Review of antibody Fv designs against a helix-turn-helix regulator from Azospirillum

The site on this target poses a mixed chemical problem. Its helices offer the arginines R11, R25 and R52 beside the acidic D13, with greasy patches at F14, L15, V24, V56 and A58. Nearby loops add P71, G72 and another acid, D74. A binder must therefore answer positive charge, negative charge and bare hydrophobic surface within one footprint, and reach exposed backbone as well. The target is a helix-turn-helix transcriptional regulator, a family best known for binding DNA.

Target sequence: MSALTTRLRCRMDFLGLGVDETAVRVGVRYKVFSRYIAGTAKQNLHPDRFIRLCTVLAVTPDQAFGLAPMPGVDSDAPSDPDTCVSERIRASLSVLDASALRLAADLLESVAKGSVVQGVASHEVS

The binder is an antibody Fv, numbered sequentially along each chain rather than by an antibody scheme. In the starting model, VH covers R25, the 55-58 stretch and L15, while VL surrounds F14 and D13 and reaches the 70s loop.

Starting design, VH then VL: VH: QVQLQQPGSELVRPGASVKLSCKASGYDVTFNAVHWVKQRPGQGLEWIGNIYAFDDKINYNEKFKRKATLTVDTSSNTAYMELSSLTSEDSAVYFCTVLNGEYWGQGTSVTVSS VL: DVVMTQTPLSLPVSLGDQASISCRSSQSVLNSKGDTLLHWYLQKPGQSPKLLIYKVSRRFSGVPDRFSGSGSGTDFTLKISRVEAEDLGVYFCSQKTHTPITFGGGTKLEIK

Modelled complex:
């Protein structure tokens, strides 16, 4: 379950598609899609919505399920760091309790101290 | 498997127009932008613009705003770029590309010749 | 427009050498979502460009691990640890954060 949605999130990250944008294109309410793609929903998408999700992400169901390599997600090289690092971090954080989350936040803030995102409201053209 | 099919070459006269096609297969042009890129011999790559069929949004590089017209026919799954008032400066290879550059057409070589 | 400046313009190498290509943007290419949309392409003669590296350092599928990308801010580097014959061609960096999308002038990797 979470492996499928992790793969789909990494594909979305490669394409630069947010959860909001993807939900609109798939034709599913934001709340429903957000829970699904986070891996916390108890129900799968309807089959025709799942097929449309695959179309929107330009992948096959086989690629989504890991039966074939997914471009921009899977790697051939053992030392390749091309796994979706941001999604790996998010998945790791989702299983932490409050005290562990506080420690993780402090560590991430320390690492990011010299890297400040510019407050420019420019949007990605895709 | 995604493929973008472009004609190999077009020979056109100065002052005329040409409409270049980019036919997608294994990919629905409705849901993601189709980008167009120009490459003249010995020159780098220039982005012409993109088109989002899903929300009917077109973005042009200002340099090409009066040169290029982008359209999509979703029923044929084909993107088009029309180049008008052709001059020798328009002699180039024109690529279509999708999915953050994951797939590129093979390019159409346009030759403007008197 | 964001100017992308590549150096060198031509990079002669022997097979097996390490190669390093620099790309500098005239302004930050970090977007509002926190992504740096800096990509690298290889174009072999008579072919369309192929994506090698996206978002600075992420190797696209099928790209050998001898290719690596790095950088931050406005300075970016593509490295090839051991050049092979199939690596020869013209390398382009590109930024996709700002409209219009812009490309570097290219670096031709060629045999000495």
């Amino acid at each position: 379950m979470s492996a499928l949605t992790t793969r789909l999130r990494c594909r979305m990250d490669f394409l630069g598609l947010g959860v909001d944008e993807t939900a609109v294109r798939v034709g599913v309410r934001y709340k429903v899609f957000s829970r699904y793609i986070a891996g916390t929903a108890k129900q799968n998408l309807h089959p025709d919505r799942f097929i449309r999700l695959c179309t929107v992400l330009a992948v096959t169901p086989d690629q989504a399920f890991g039966l074939a390599p997914m471009p921009g997600v899977d790697s051939d090289a053992p030392s390749d760091p091309d796994t979706c690092v941001s999604e790996r971090i998010r998945a790791s954080l989702s299983v932490l309790d409050a005290s562990a989350l506080r420690l993780a936040a402090d560590l991430l803030e320390s690492v990011a101290k010299g890297s400040v995102v510019q407050g420019v409201a420019s949007h990605e053209v895709s | 498997q995604v493929q973008l099919q472009q004609p190999g070459s077009e020979l056109v006269r100065p002052g005329a127009s040409v409409k270049l096609s980019c036919k997608a297969s294994g990919y629905d042009v409705t849901f993601n932008a189709v980008h167009w890129v120009k490459q003249r011999p010995g020159q780098g790559l220039e982005w012409i613009g993109n088109i989002y069929a899903f929300d009917d949004k077109i973005n042009y590089n200002e340099k090409f705003k009066r040169k290029a017209t982008l359209t999509v026919d979703t029923s044929s799954n084909t993107a088009y770029m029309e180049l008008s008032s052709l001059t020798s400066e328009d002699s180039a290879v024109y690529f279509c590309t999708v999915l953050n550059g994951e797939y590129w057409g093979q390019g159409t070589s346009v030759t403007v010749s008197s | 427009d964001v100017v992308m400046t590549q150096t060198p313009l031509s990079l002669p190498v022997s097979l097996g050498d390490q190669a390093s290509i620099s790309c500098r943007s005239s302004q930050s290419v970090l977007n509002s979502k926190g992504d740096t949309l800096l990509h690298w392409y290889l174009q072999k003669p008579g072919q369309s460009p192929k994506l090698l590296i996206y978002k600075v350092s992420r190797r696209f599928s099928g790209v050998p691990d001898r290719f690596s990308g790095s950088g931050s801010g406005t300075d970016f580097t593509l490295k090839i640890s051991r050049v092979e014959a199939e690596d020869l061609g013209v390398y382009f960096c590109s930024q996709k954060t700002h409209t219009p999308i812009t490309f570097g002038g290219g670096t031709k990797l060629e045999i000495k």

All structures and outcomes here are computed, not measured, and the predicted binding effects may be wrong. Each design is compared with the incumbent, meaning the best design so far.

1. Introducing VH F54V + VL K55Y, in CDR-H2 and CDR-L2, keeps the binder's predicted affinity for the target about level, so the incumbent stays. F54 packs on target V24 and R25, and the smaller V54 keeps only R25. K55 forms a salt bridge with target D13 and a side-chain hydrogen bond to its backbone; Y55 gives these up and packs on F14. The pose also shifts, with VH N32 exchanging its bonds to R25 and the V56 backbone for one to the L15 backbone. Gains and losses probably offset each other, but the pair cannot be separated.

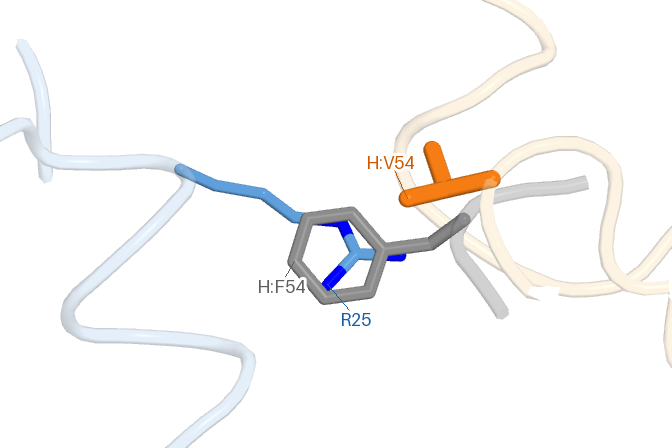
VH F54V beside target R25, with the old side chain gray, the new one orange, target residues blue, and the old binder laid onto the new pose. Only one of the repeated predictions is pictured each time, with dashes for its possible hydrogen bonds; the text goes by what most predictions agree on, which may be fewer bonds.

2. In the event of VH H35N + VL L37K, in CDR-H1 and CDR-L1, predicted affinity for the target will probably stay put, and the incumbent is unchanged. Neither original residue has a steady contact with the target, and neither replacement finds one. Even the new positive charge of K37 has no settled partner in the model. With no direct contact made or lost, the level result is unsurprising.

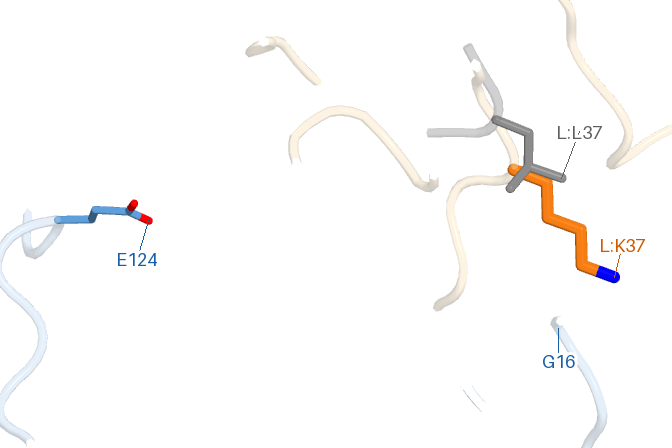
VL L37K, shown with target G16 and E124.

3. Engineered into the incumbent, the VH N100V mutation in CDR-H3 is predicted to loosen binding to the target, and it is not carried forward. N100 uses its side chain to hydrogen-bond to the backbone of target F14. Valine has no polar side-chain group that could replace that bond, which is the likely cost. The variant's placement is itself uncertain, so its new surroundings cannot be described.

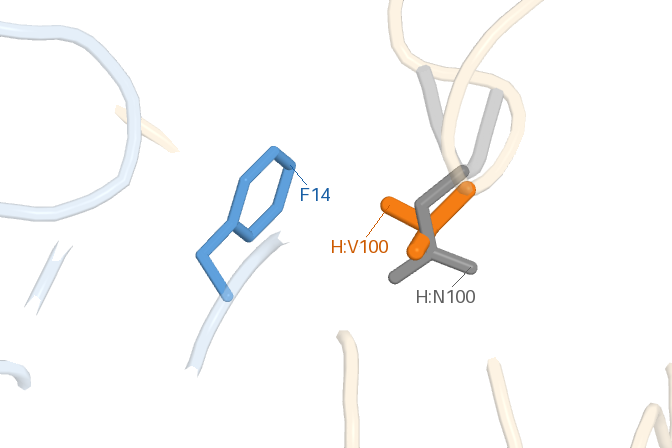
VH N100V near target F14, with the variant laid onto the earlier design's pose.

4. With VH A53P + VL S32D, in CDR-H2 and CDR-L1, predicted binding improves, and this design becomes the incumbent. Neither position has a steady target contact before or after, although the pose shifts. Proline generally stiffens a loop and aspartate adds negative charge, but the contacts do not show that either property is responsible. The two mutations arrive together, so the gain belongs to the pair.

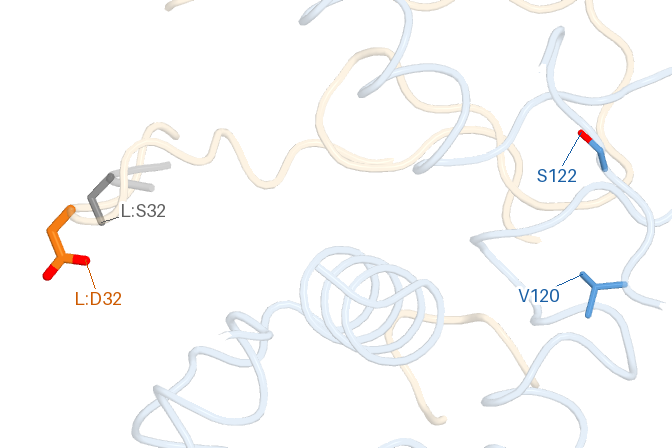
VL S32D, shown with target V120 and S122.

5. Under the VH F31W + VH L99W variant, in CDR-H1 and CDR-H3, interaction with the target is predicted to be strongly disfavoured, and the incumbent stays. F31 packs on target R52, T55 and V56, and its backbone hydrogen-bonds to R25. L99 packs on L15 and A58. Neither tryptophan is placed confidently. Both positions were already filled by hydrophobic side chains, so the extra bulk may not fit, though the pair does not reveal which change hurts more.

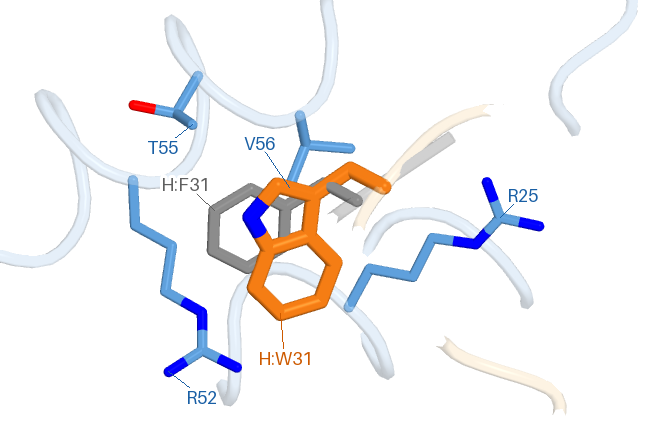
VH F31W, shown with target R25, R52, T55 and V56.

6. Introducing VH N100D in CDR-H3 sharply lowers the binder's predicted affinity for the target, so the mutation is dropped. In this incumbent the N100 side chain hydrogen-bonds to the backbone of both F14 and L15. Aspartate is almost the same size but carries a negative charge, and the model cannot place it reliably. The inference is that a neutral amide suits this stretch of backbone better than a charged group.

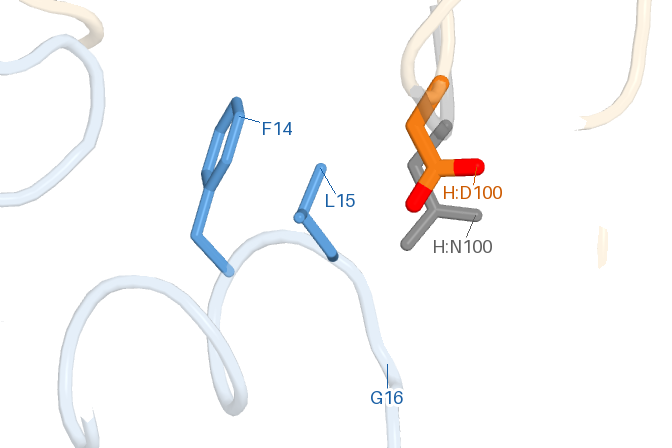
VH N100D, shown with target F14, L15 and G16.

7. In the event of VH L99P in CDR-H3, predicted affinity for the target will probably decrease, and the incumbent remains. L99 packs on target L15 and A58, whereas P99 has no steady contact. The pose shifts: VH D55 gains a salt bridge with R25 and N100 packs on F14, but N32 loses its hydrogen bond to the V56 backbone. The new contacts evidently do not make up for the loss, probably because proline cannot cover the surface that leucine covered.

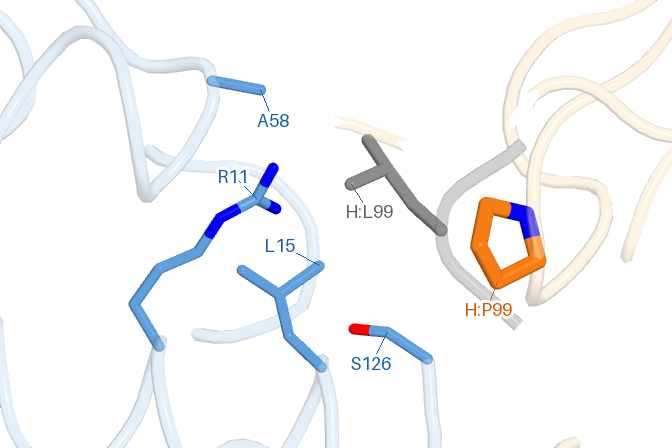
VH L99P, shown with target R11, L15, A58 and S126.

8. Engineered into the incumbent, the VH Y52D mutation in CDR-H2 is predicted to tighten binding to the target, and it is carried forward. Y52 has only a marginal contact with target R25. D52 forms a salt bridge with that arginine, and neighbouring D55 now forms one too. The likely reason is simple charge pairing: a positive side chain that had little opposite charge near it now has two acidic partners.

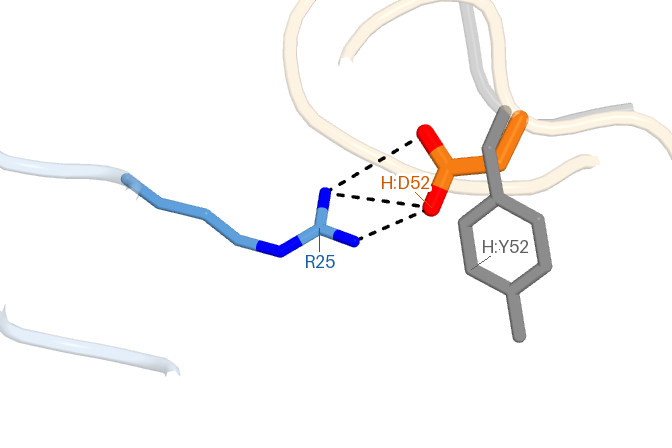
VH Y52D beside target R25.

9. With VH D55G + VH N100H, in CDR-H2 and CDR-H3, predicted binding weakens severely, and the incumbent stays. Glycine has no side chain, so D55's salt bridge with target R25 disappears. H100 does find contacts, packing on L15 and hydrogen-bonding to its backbone, but it gives up N100's bond to the F14 backbone. VL S61 also gains a bond to the D74 backbone. Losing a charge pair is a plausible part of the penalty, yet the two mutations cannot be told apart.

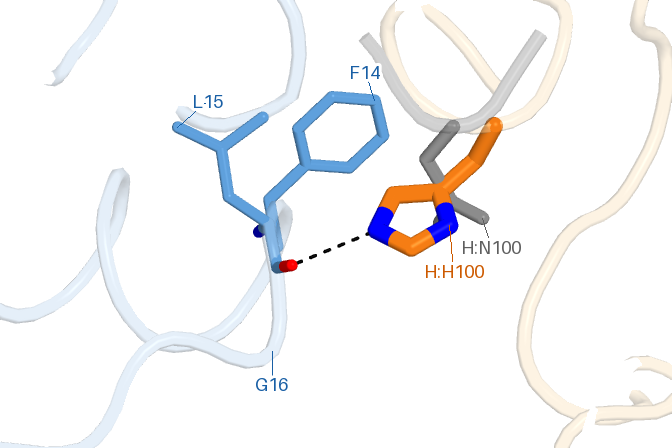
VH N100H, shown with target F14, L15 and G16.

10. Under the VH F54I + VL R59Q variant, in CDR-H2 and CDR-L2, interaction with the target is predicted to be strongly disfavoured, so neither mutation is kept. F54 packs on target V24 and R25, while I54 retains only R25. R59 hydrogen-bonds to S79, while Q59 packs on A77 instead. Elsewhere, VH Y27 loses its packing on A58 and D55 its salt bridge with R25. The loss of that charge pair may contribute, but the design does not show which mutation causes it.

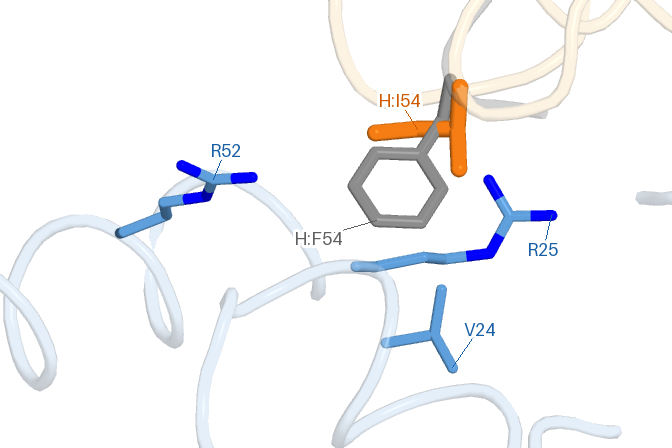
VH F54I, shown with target V24, R25 and R52, with the old binder laid onto the new pose.

11. Introducing VH E102W in CDR-H3 greatly lowers the binder's predicted affinity for the target, and the incumbent is retained. E102 forms a salt bridge with target R11 and packs on F14. W102 packs on R11 and P71, so it keeps touching the arginine but cannot neutralise its charge. Two more distant hydrogen bonds also go, from VH N32 to the V56 backbone and from VL S61 to the G72 backbone. The missing negative charge is the likeliest direct cost.

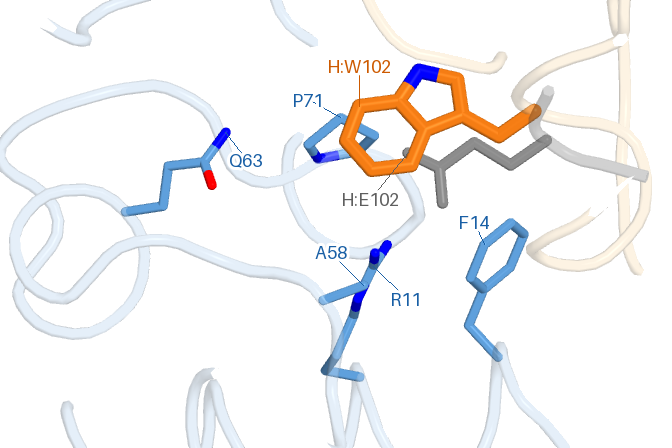
VH E102W, shown with target R11, F14, A58, Q63 and P71.

12. In the event of VL D35N in CDR-L1, predicted affinity for the target will probably stay put, leaving the incumbent in place. D35 sits close to target D13, an unfavourable pairing of like charges. N35 removes the binder's charge and makes only a slight contact with D13. Relief might have been expected, but none registers. One possible reason is that VL K55 and R58 already balance D13 with positive charge.

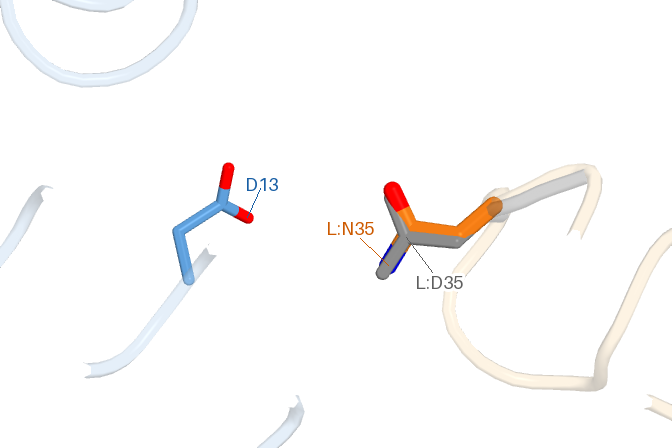
VL D35N beside target D13, with the old binder laid onto the new pose.

13. Engineered into the incumbent, the VH N100Y mutation in CDR-H3 is predicted to loosen binding to the target by a wide margin, and it is rejected. The N100 side chain hydrogen-bonds to the backbone of target F14. Y100 packs its ring on L15 and loses that bond. Tyrosine is polar at its tip but far larger than asparagine, so size is a reasonable suspect, and the added hydrophobic contact does not compensate.

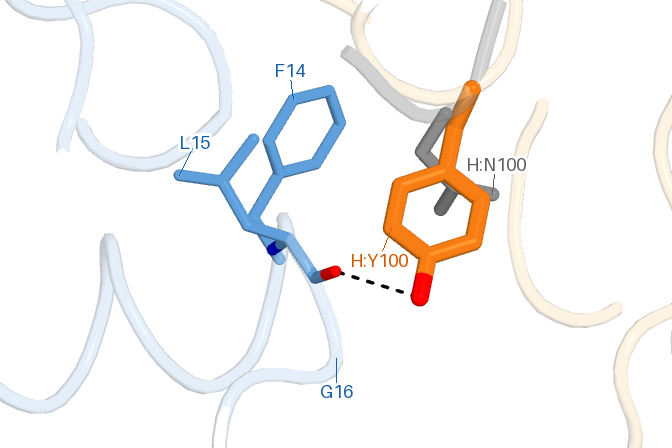
VH N100Y, shown with target F14, L15 and G16.

14. With VH L99G in CDR-H3, predicted binding weakens greatly, and the incumbent stands. L99 packs on target L15 and A58. G99 has no side chain to offer and makes only fleeting contact with F14 and L15. The simplest inference is that lost hydrophobic cover leaves this greasy patch poorly filled.

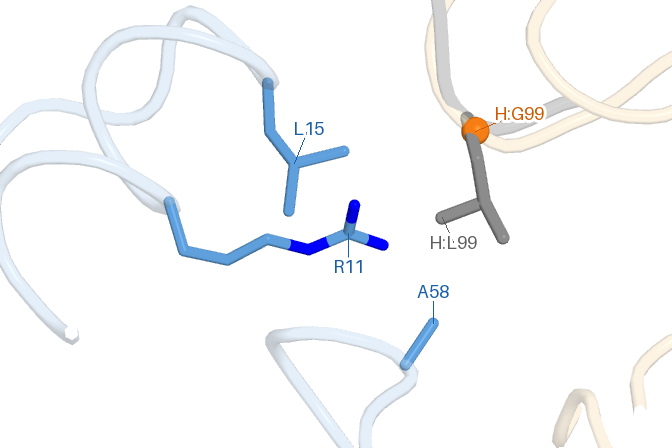
VH L99G, shown with target R11, L15 and A58.

15. Under the VH F54K variant, in CDR-H2, interaction with the target is predicted to be strongly disfavoured, and the mutation is not adopted. F54 packs on target V24 and R25. Lysine replaces an aromatic ring with a flexible, positively charged chain, and its position is not modelled with confidence. Placing positive charge near R25 is probably unfavourable, and the ring's hydrophobic surface is gone as well.

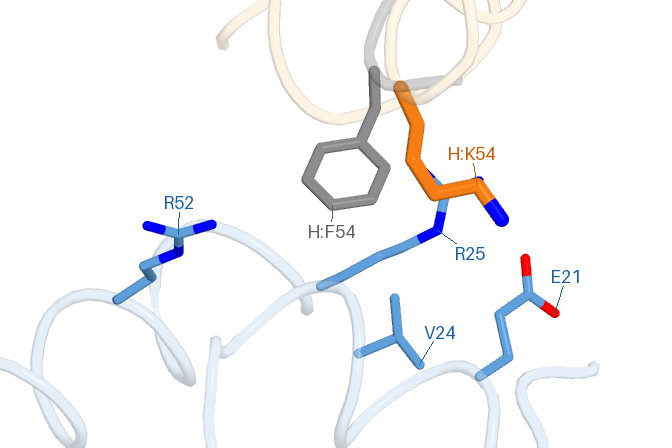
VH F54K, shown with target E21, V24, R25 and R52, with the variant laid onto the earlier design's pose.

16. Introducing VH V29I in CDR-H1 raises the binder's predicted affinity for the target, and the design becomes the incumbent. Neither V29 nor I29 has a steady target contact. Isoleucine is slightly larger and equally hydrophobic, so it might support the loop from within the binder, but the contacts do not explain the gain.

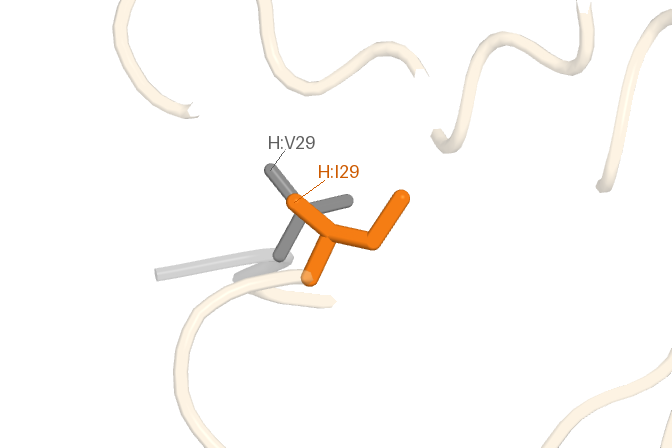
VH V29I, with no target residue close enough to be drawn.

17. In the event of VH D52G in CDR-H2, predicted affinity for the target will probably decrease sharply, and the incumbent is kept. D52 forms a salt bridge with target R25; G52 has no steady contact. The pose shifts, F31 loses its backbone bond to R25, and D28 no longer packs on T55. N32 trades the V56 backbone for that of L15, while F54 now packs on E21. Removing the negative charge facing R25 is the likely trigger.

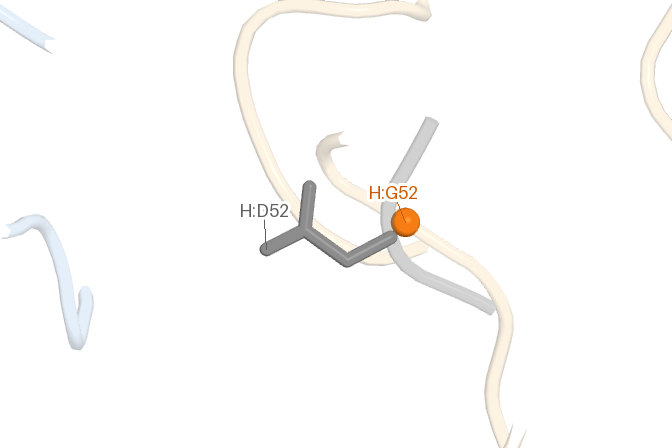
VH D52G, with the old binder laid onto the new pose and no target residue close enough to be drawn.

The overall best is therefore the design carrying VH V29I + VH Y52D + VH A53P + VL S32D, which is predicted to bind far better than the starting design.

Final design, VH then VL: VH: QVQLQQPGSELVRPGASVKLSCKASGYDITFNAVHWVKQRPGQGLEWIGNIDPFDDKINYNEKFKRKATLTVDTSSNTAYMELSSLTSEDSAVYFCTVLNGEYWGQGTSVTVSS VL: DVVMTQTPLSLPVSLGDQASISCRSSQSVLNDKGDTLLHWYLQKPGQSPKLLIYKVSRRFSGVPDRFSGSGSGTDFTLKISRVEAEDLGVYFCSQKTHTPITFGGGTKLEIK

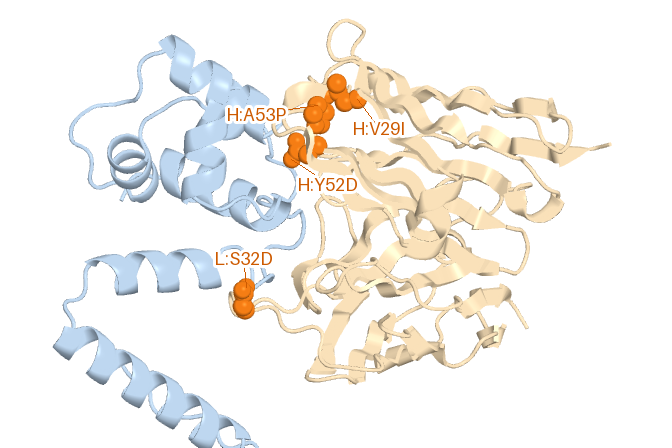
The whole final complex, with the target pale blue, the binder pale orange, and the side chains that differ from the start shown as orange spheres.

What this target wants from a binder, as far as the predictions show, is matched charge around a well-filled hydrophobic core. Target R25 favors acidic side chains from CDR-H2. At VH 52, aspartate is predicted to beat both tyrosine and glycine. D55 pairs with the same arginine and looks worth keeping, though its removal was tried only alongside N100H. Target R11 favors the negative charge of VH E102, which tryptophan's packing does not replace.

VH 99 needs a hydrophobic side chain of about leucine's size against L15 and A58. Proline and glycine both fall short, and tryptophan fails in a pair that also alters F31. VH 100 favors asparagine, small, neutral and able to hydrogen-bond to the F14 backbone. Valine, aspartate and tyrosine are all predicted to be worse, as is histidine in company with D55G. At VH 54, phenylalanine is the safe choice and lysine is best avoided. The evidence on smaller aliphatic residues is mixed, since valine held level in one pair and isoleucine sat in a pair that failed.

On the VL side, K55 and R58 supply positive charge to D13, while L51, Y54 and F60 pack around F14. These contacts are mostly untested, and K55Y was tolerated in a pair. Neutralising D35 brings no predicted benefit. Finally, the gains from V29I and from the A53P + S32D pair arise without new direct contacts at those positions, so residues away from the interface deserve attention too, even when the reason remains unclear.